A binder for this site on a DUF503 domain-containing protein from Calditrichota faces a mixed chemical problem. Helix and strand lie together, with greasy and aromatic side chains among charged ones, so covering the nonpolar patches means accommodating their polar neighbours too.

Target sequence: MIVGILELELYLSGSDSLKYKRMILRSLRDRLRKKLNVSVAETALQEKWQRARLGIAVVSNRRAHADEVLQKAFALVDSVNEAEIIDHGFEYK

Starting antibody Fv, with each chain numbered sequentially: VH: EVKLQESGAELVKPGASVKLSCKASGYTFTSYNMDWVKQRPGQGLEWIGNIIIIIDQINYNEKFKNKATLTVDTSSSTAYMQLSSLTSDDSAVYYCARTPQSIGSKPTHAMDFWGQGTSVTVSS VL: DIVMTQSQKFMSTSVGDRVSITCKASQNVRRRVSWYQQKPGKSPKPLIYWASSRFTGVPDRFTGSRSGTDFTLTISNVQSEDLADYFCEQGSSSSSTFGAGTKLELK

Modelled complex:
């Protein structure tokens, strides 16, 4: 069993409130779950208006499949105009 | 060896359409975006749009959204751009270029490899 | 829309000189700026990504730098083969904008 983990740090330059940030993160989370069947949570920086840390996880029998799903997750978050990825990391357990 | 092979030069009539191709080899086609860039003679570069192939998401420069149609065929590792309702302003060299999601640890989208370009000439 | 402004359309220099080509973003783009070289009749060639990182194979006489929204490509010890157009570009995975280009001419 492989657990793939993608951590992302996001910058939300247009965010002026926690309410706006949560709206953007909810939209990202819903899209990720719908398209990729992954687990998604904000793992740090919950108090910051313009920063967020997301954790994205997938369970698979194959390292290559977990990596493919996480690469799609990266691309999906990266495609959003309201958030910029400023740091990332992949981990497999 | 990475290669982006673009289709040959086109001479077309005003009002017609043309479909350009860009065949990729030497890398995992779905791991990169494919971007298209226009260059009129003696002019600068204009970004037309791209496909984020891994998620099948197409993005257009607003200027070109009613001019260009971008598609891919992942089974042949080929990207396509159709240009419609051609006018003399569409006479240009068109490049395909691939774009990574990141380079090393840096989340950057630089066009790290370019095709040789396809010349399109719209006859008057 | 983000505009990338290269205010100098032409620059003249001599072999061995140091030249700086500038590019200004209309808003904060962080470090999402790349530089390309295009020689006559050729495809653009990538030089710099992430504002200041060189692509593999690019000579270290090419350096990129950033000060706020001002980006600079510096060519030290200019060589005759550096005759080309130079374009800055900002982009995300879903949008991109090029500067108008700067033509480097040797005297």
């Amino acid at each position: 069993m492989i657990v793939g983990i993608l951590e992302l740090e996001l910058y939300l330059s247009g965010s002026d409130s926690l309410k706006y940030k949560r709206m953007i993160l909810r939209s990202l989370r819903d899209r990720l779950r719908k398209k990729l069947n992954v687990s998604v949570a904000e793992t740090a920086l919950q108090e910051k208006w313009q920063r967020a840390r997301l954790g994205i996880a997938v369970v698979s029998n194959r390292r290559a499949h977990a990596d493919e799903v996480l690469q799609k997750a990266f691309a999906l978050v990266d495609s959003v105009n309201e958030a910029e990825i400023i740091d990332h990391g992949f981990e497999y357990k | 060896e990475v290669k982006l092979q673009e289709s040959g030069a086109e001479l077309v009539k005003p009002g017609a359409s043309v479909k350009l191709s860009c065949k990729a080899s030497g890398y995992t086609f779905t791991s990169y975006n494919m971007d298209w860039v226009k260059q009129r003679p003696g002019q600068g570069l204009e970004w037309i749009g791209n496909i984020i192939i891994i998620i099948d998401q197409i993005n257009y420069n607003e200027k070109f959204k009613n001019k260009a149609t971008l598609t891919v065929d992942t089974s042949s590792s080929t990207a396509y751009m159709q240009l419609s309702s051609l006018t003399s302003d569409d006479s240009a060299v068109y490049y395909c270029a691939r774009t990574p999601q990141s380079i090393g640890s840096k989340p950057t989208h630089a066009m790290d490899f370019w095709g040789q370009g396809t010349s399109v000439t719209v006859s008057s | 829309d983000i505009v990338m402004t290269q205010s100098q359309k032409f620059m003249s220099t001599s072999v061995g000189d140091r030249v700086s080509i500038t590019c200004k973003a209309s808003q904060n783009v962080r470090r999402r700026v790349s530089w390309y070289q295009q020689k006559p009749g050729k495809s653009p060639k990538p030089l710099i990504y992430w504002a200041s990182s060189r692509f593999t194979g690019v000579p270290d006489r090419f350096t990129g730098s950033r000060s706020g929204t001002d980006f600079t490509l510096t060519i030290s010890n200019v060589q005759s083969e550096d005759l080309a157009d130079y374009f800055c570009e900002q982009g995300s995975s879903s949008s991109s904008t090029f500067g108008a280009g700067t033509k480097l001419e040797l005297k």

All structures and binding outcomes here are computed predictions, and none comes from an experiment.

Initially, heavy-chain CDR-H2 lies against the target's helix, CDR-H3 spans helix and strand, and the light chain supplies salt bridges and hydrogen bonds. Each candidate is built on and compared with the working design, the best one so far.

What does light-chain R30K do?

Prediction: Predicted affinity decreases sharply. Arg30 rests against the target's Tyr11 and forms a salt bridge with Glu84, whereas the lysine candidate cannot be placed with confidence. Since both residues are positive, arginine's reach and flat guanidinium group may be what matters. Arg30 stays.

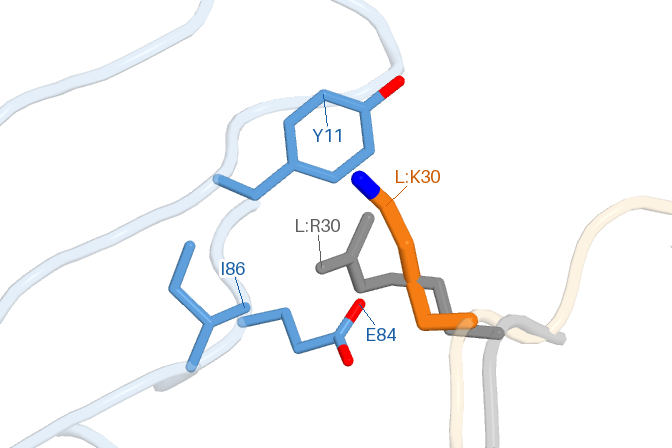
Light-chain R30K, with the old side chain gray, the new one orange, and target Tyr11, Glu84 and Ile86 blue. Dashes in these pictures mark polar contacts in a single prediction; only those that persist from model to model count as bonds in the text.

How does heavy-chain I103T fare?

Prediction: Computed affinity is essentially unchanged. Ile103 has no consistent target contact, while threonine meets the target's Phe74 and makes a backbone hydrogen bond to His88. Light-chain Ser94 gains contact with target Ser79, but heavy-chain Gln101 leaves Phe74 and Pro107 leaves Ile85 and Ile86. Gains and losses seem to cancel, and Ile103 remains.

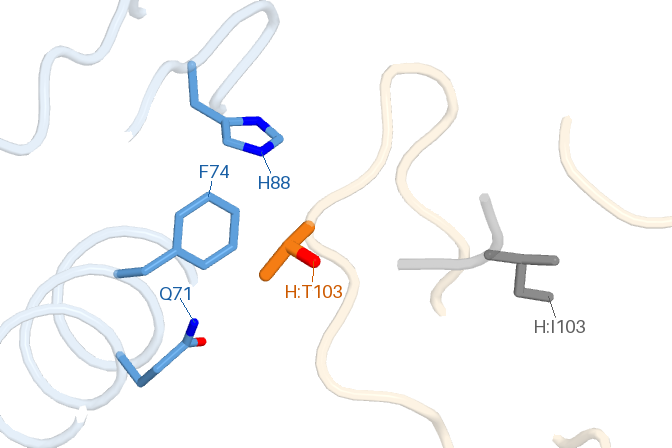
Heavy-chain I103T near target Gln71, Phe74 and His88, with the old binder overlaid on the new pose.

What follows from heavy-chain H109R?

Prediction: Modelled affinity holds about level. His109 touches and hydrogen-bonds to the target's Asp78, and arginine makes no lasting contact. That bond appears replaceable, perhaps because a positive charge suits the acidic surroundings. The working design keeps histidine.

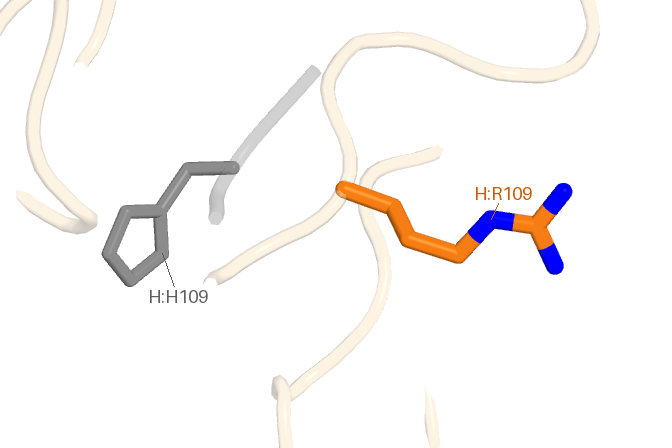
Heavy-chain H109R, with the old binder overlaid on the new pose and no target residue near enough to draw.

What is the effect of heavy-chain Q57L?

Prediction: Predicted affinity increases. Gln57 in CDR-H2 hydrogen-bonds to the target's Arg31 and Ser79, while leucine only grazes Ser79. The contacts do not explain the gain, though those bonds may barely repay the cost of taking glutamine out of water. Leu57 joins the working design.

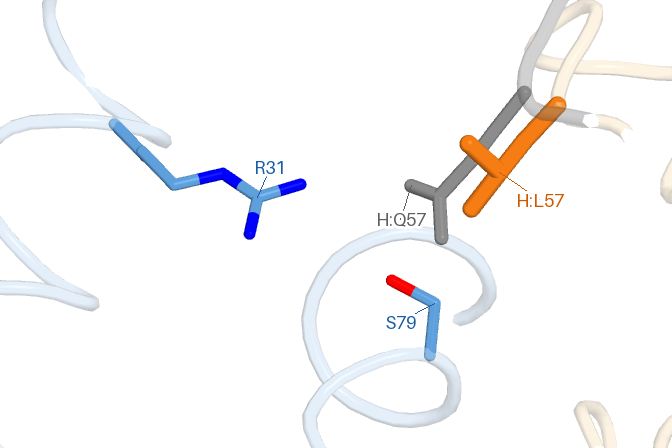
Heavy-chain Q57L beside target Arg31 and Ser79.

What happens with heavy-chain I55V?

Prediction: There is a large decrease in predicted affinity. Isoleucine and valine both sit against Lys72, Ala75 and Leu76 on the target's helix. The partners are the same, but valine is one carbon shorter and may fill this nonpolar patch less snugly. Ile55 is retained.

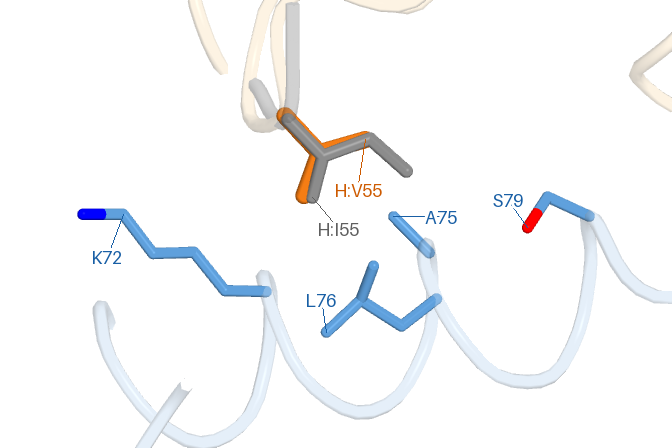
Heavy-chain I55V with target Lys72, Ala75, Leu76 and Ser79.

How does heavy-chain S102E affect binding?

Prediction: Computed affinity decreases. Ser102 in CDR-H3 only brushes the target's Phe74 and His88, and glutamate adds a hydrogen bond to His88. Placing a charge beside this aromatic surface probably costs more than the bond returns, so the mutation is dropped.

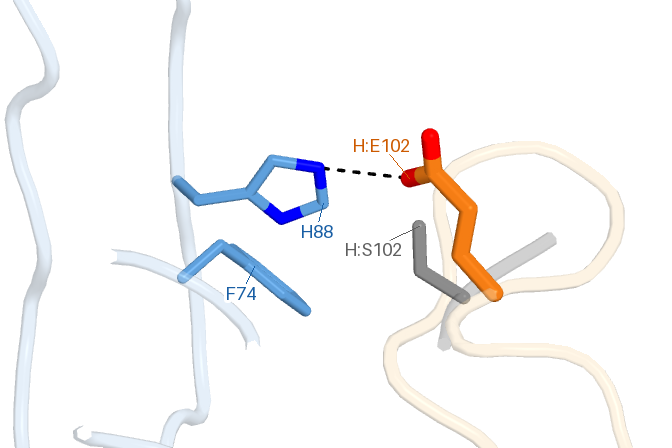
Heavy-chain S102E next to target Phe74 and His88.

What comes of light-chain S94D?

Prediction: Predicted affinity decreases steeply. Ser94 in CDR-L3 hydrogen-bonds to Asn81 in a target loop, and with aspartate no reliable binding pose emerges. A carboxylate may be unwelcome in a region that includes the target's Asp78 and Glu84. Serine stays.

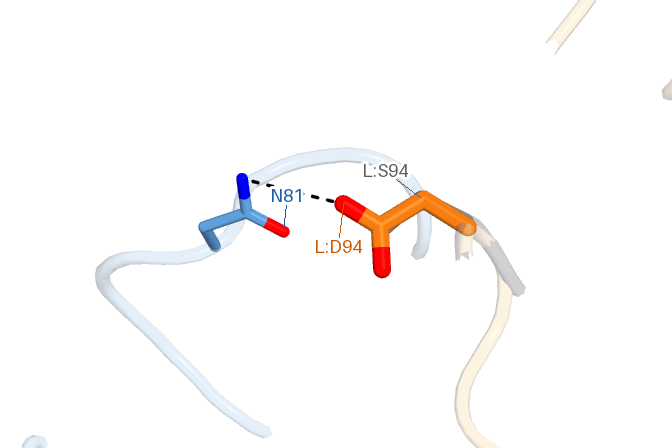
Light-chain S94D near target Asn81.

Where does heavy-chain P107L lead?

Prediction: It decreases modelled affinity. Pro107 lies against the target's strand residues Ile85 and Ile86. Leucine keeps these and reaches Phe74, but light-chain Arg30 loses its packing against target Tyr11. Proline may hold CDR-H3 in a shape that suits the wider interface, and it is kept.

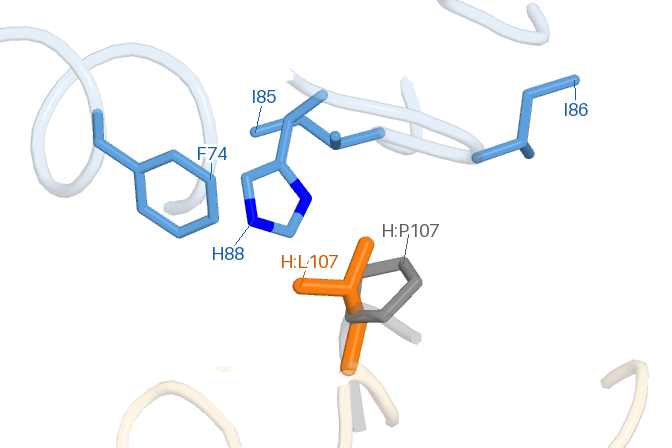
Heavy-chain P107L among target Phe74, Ile85, Ile86 and His88.

What does light-chain S93T bring?

Prediction: Predicted affinity decreases. Ser93 hydrogen-bonds to the backbone of the target's Asp78. Threonine preserves that bond and adds packing and side-chain hydrogen bonding with the same residue. These contacts leave the loss unexplained, although the extra methyl group might strain CDR-L3. The mutation is set aside.

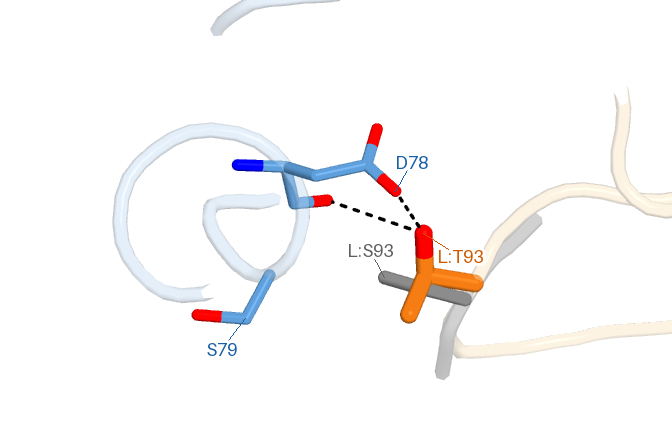
Light-chain S93T beside target Asp78 and Ser79.

How does heavy-chain S102F perform?

Prediction: An increase in affinity is predicted. Where serine hardly reaches the target, phenylalanine nestles against Phe74, His88 and Phe90, and heavy-chain Gly104 gains a backbone hydrogen bond to His88. This cluster of rings seems to suit an aromatic partner better than a small or charged one. Phe102 is carried forward.

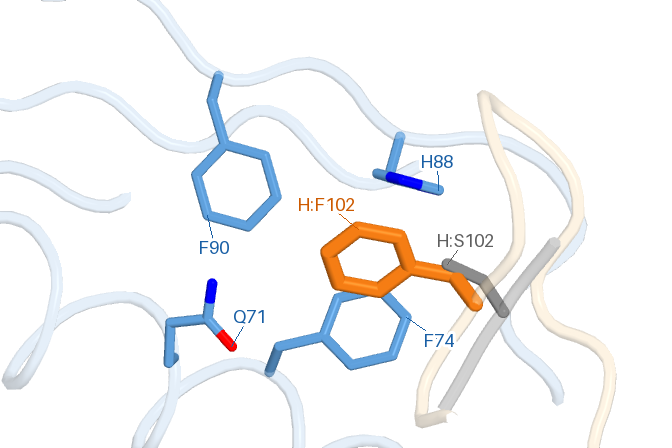
Heavy-chain S102F with target Gln71, Phe74, His88 and Phe90.

What results from heavy-chain H109L?

Prediction: Computed affinity decreases. Histidine's hydrogen bond to the target's Asp78 gives way to a glancing contact from leucine. Arginine also loses that bond without a penalty, so the likelier problem is a purely nonpolar group beside an acid. His109 remains.

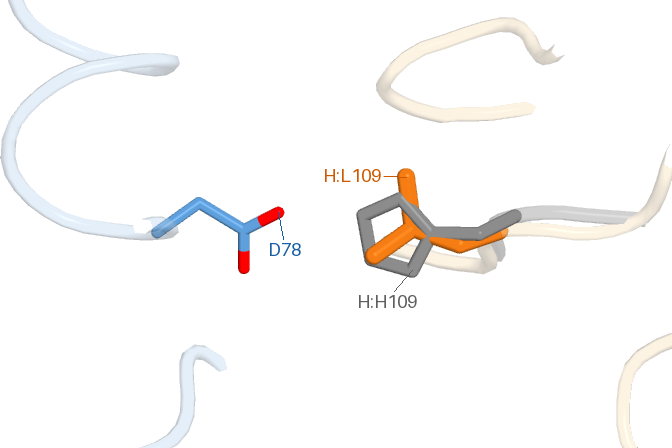
Heavy-chain H109L near target Asp78.

What changes with heavy-chain I54F?

Prediction: Predicted affinity decreases greatly. Ile54 fits against the target's Gln71 and Lys72, while phenylalanine retains only Lys72. In the heavy chain, Gln101 leaves target Phe74, Gly104 loses its bond to His88, and Pro107 trades Ile85 for Phe74 and His88. Light-chain Ser93 gains a hydrogen bond to target Asp78. The bulky ring appears to shift the whole binder, and Ile54 stays.

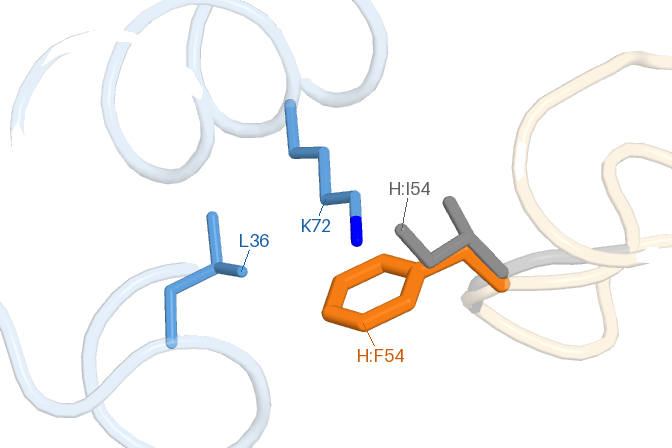
Heavy-chain I54F near target Leu36 and Lys72, with the old binder overlaid on the new pose.

How does heavy-chain N33R play out?

Prediction: Modelled affinity increases. Neither asparagine nor arginine at this CDR-H1 position holds a contact with the target. However, heavy-chain Gln101 gains hydrogen bonds to target Gln71 and the backbone of Ala75, suggesting that arginine helps indirectly by positioning CDR-H3. The working design takes on Arg33.

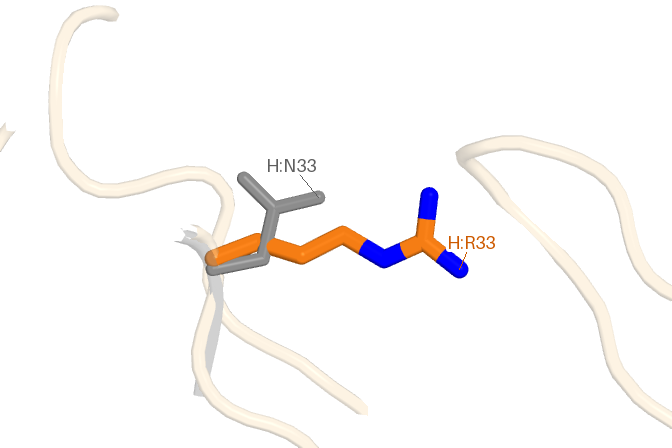
Heavy-chain N33R, with no target residue close enough to show.

What does light-chain S93Q do to the interface?

Prediction: A decrease in computed affinity follows. Serine now touches the target's Asp78 as well as bonding to its backbone. Glutamine lies against Asp78 and Ser79 but loses the bond. Threonine keeps that bond and also fares worse, so small size may be serine's main advantage. Ser93 is retained.

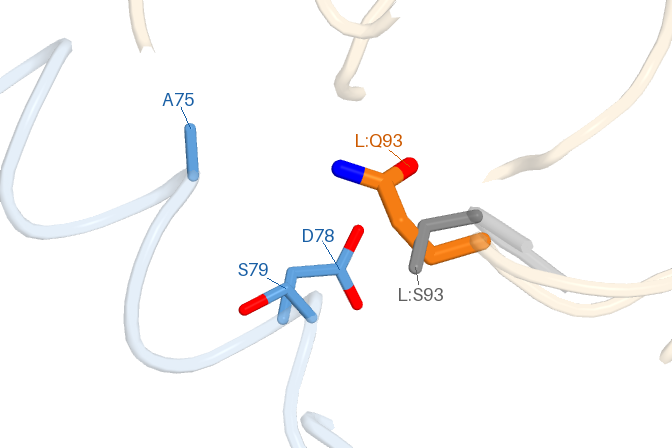
Light-chain S93Q beside target Ala75, Asp78 and Ser79.

What is the outcome of heavy-chain S105E?

Prediction: Predicted affinity is about the same. Both residues make a backbone hydrogen bond to the target's His88, which needs no particular side chain. Glutamate brings a like charge near target Asp87 at no evident cost, perhaps because water screens it. Ser105 stays.

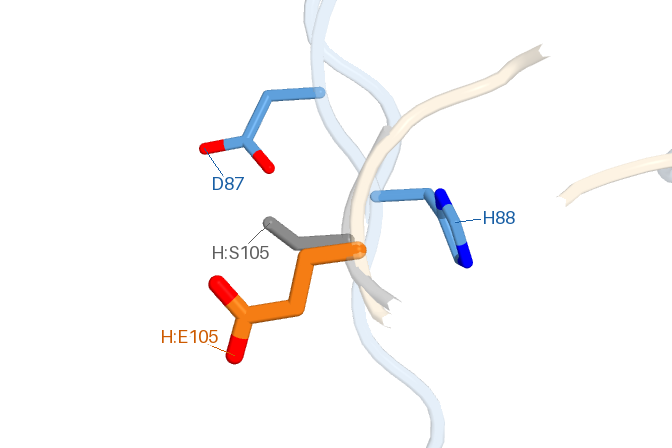
Heavy-chain S105E near target Asp87 and His88.

The best design overall carries heavy-chain Q57L, S102F and N33R. Its predicted affinity is far higher than the starting antibody's, and its interface is modelled with confidence.

Final sequence: VH: EVKLQESGAELVKPGASVKLSCKASGYTFTSYRMDWVKQRPGQGLEWIGNIIIIIDLINYNEKFKNKATLTVDTSSSTAYMQLSSLTSDDSAVYYCARTPQFIGSKPTHAMDFWGQGTSVTVSS VL: DIVMTQSQKFMSTSVGDRVSITCKASQNVRRRVSWYQQKPGKSPKPLIYWASSRFTGVPDRFTGSRSGTDFTLTISNVQSEDLADYFCEQGSSSSSTFGAGTKLELK

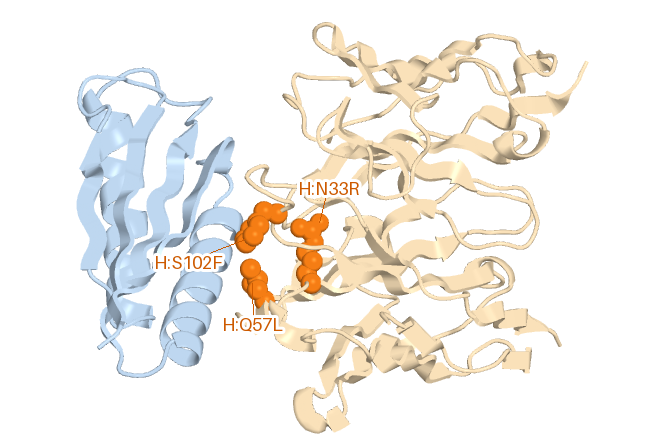
The final complex, with the target pale blue, the binder pale orange and the mutated side chains as orange spheres.

For this target, the predictions favor close nonpolar packing bordered by well-fitted polar groups. In the heavy chain, that means isoleucines at 54 and 55 against the target's helix, phenylalanine at 102 against Phe74, His88 and Phe90, and proline at 107 over Ile85 and Ile86. Heavy-chain Gln101 and the backbone at 104 and 105 supply hydrogen bonds, and position 109 prefers a polar or basic residue. Heavy-chain Leu57 and Arg33 help with little or no direct contact. In the light chain, the predictions favor Arg30, which joins the untested Arg32 at target Glu84, and small serines at 93 and 94 facing Asp78 and Asn81.

They argue against shrinking heavy-chain Ile55, enlarging heavy-chain Ile54 or light-chain Ser93, swapping light-chain Arg30 for lysine, and putting leucine at heavy-chain 107 or 109. Acids are disfavored at heavy-chain 102 and light-chain 94, and an added contact alone does not ensure higher predicted affinity.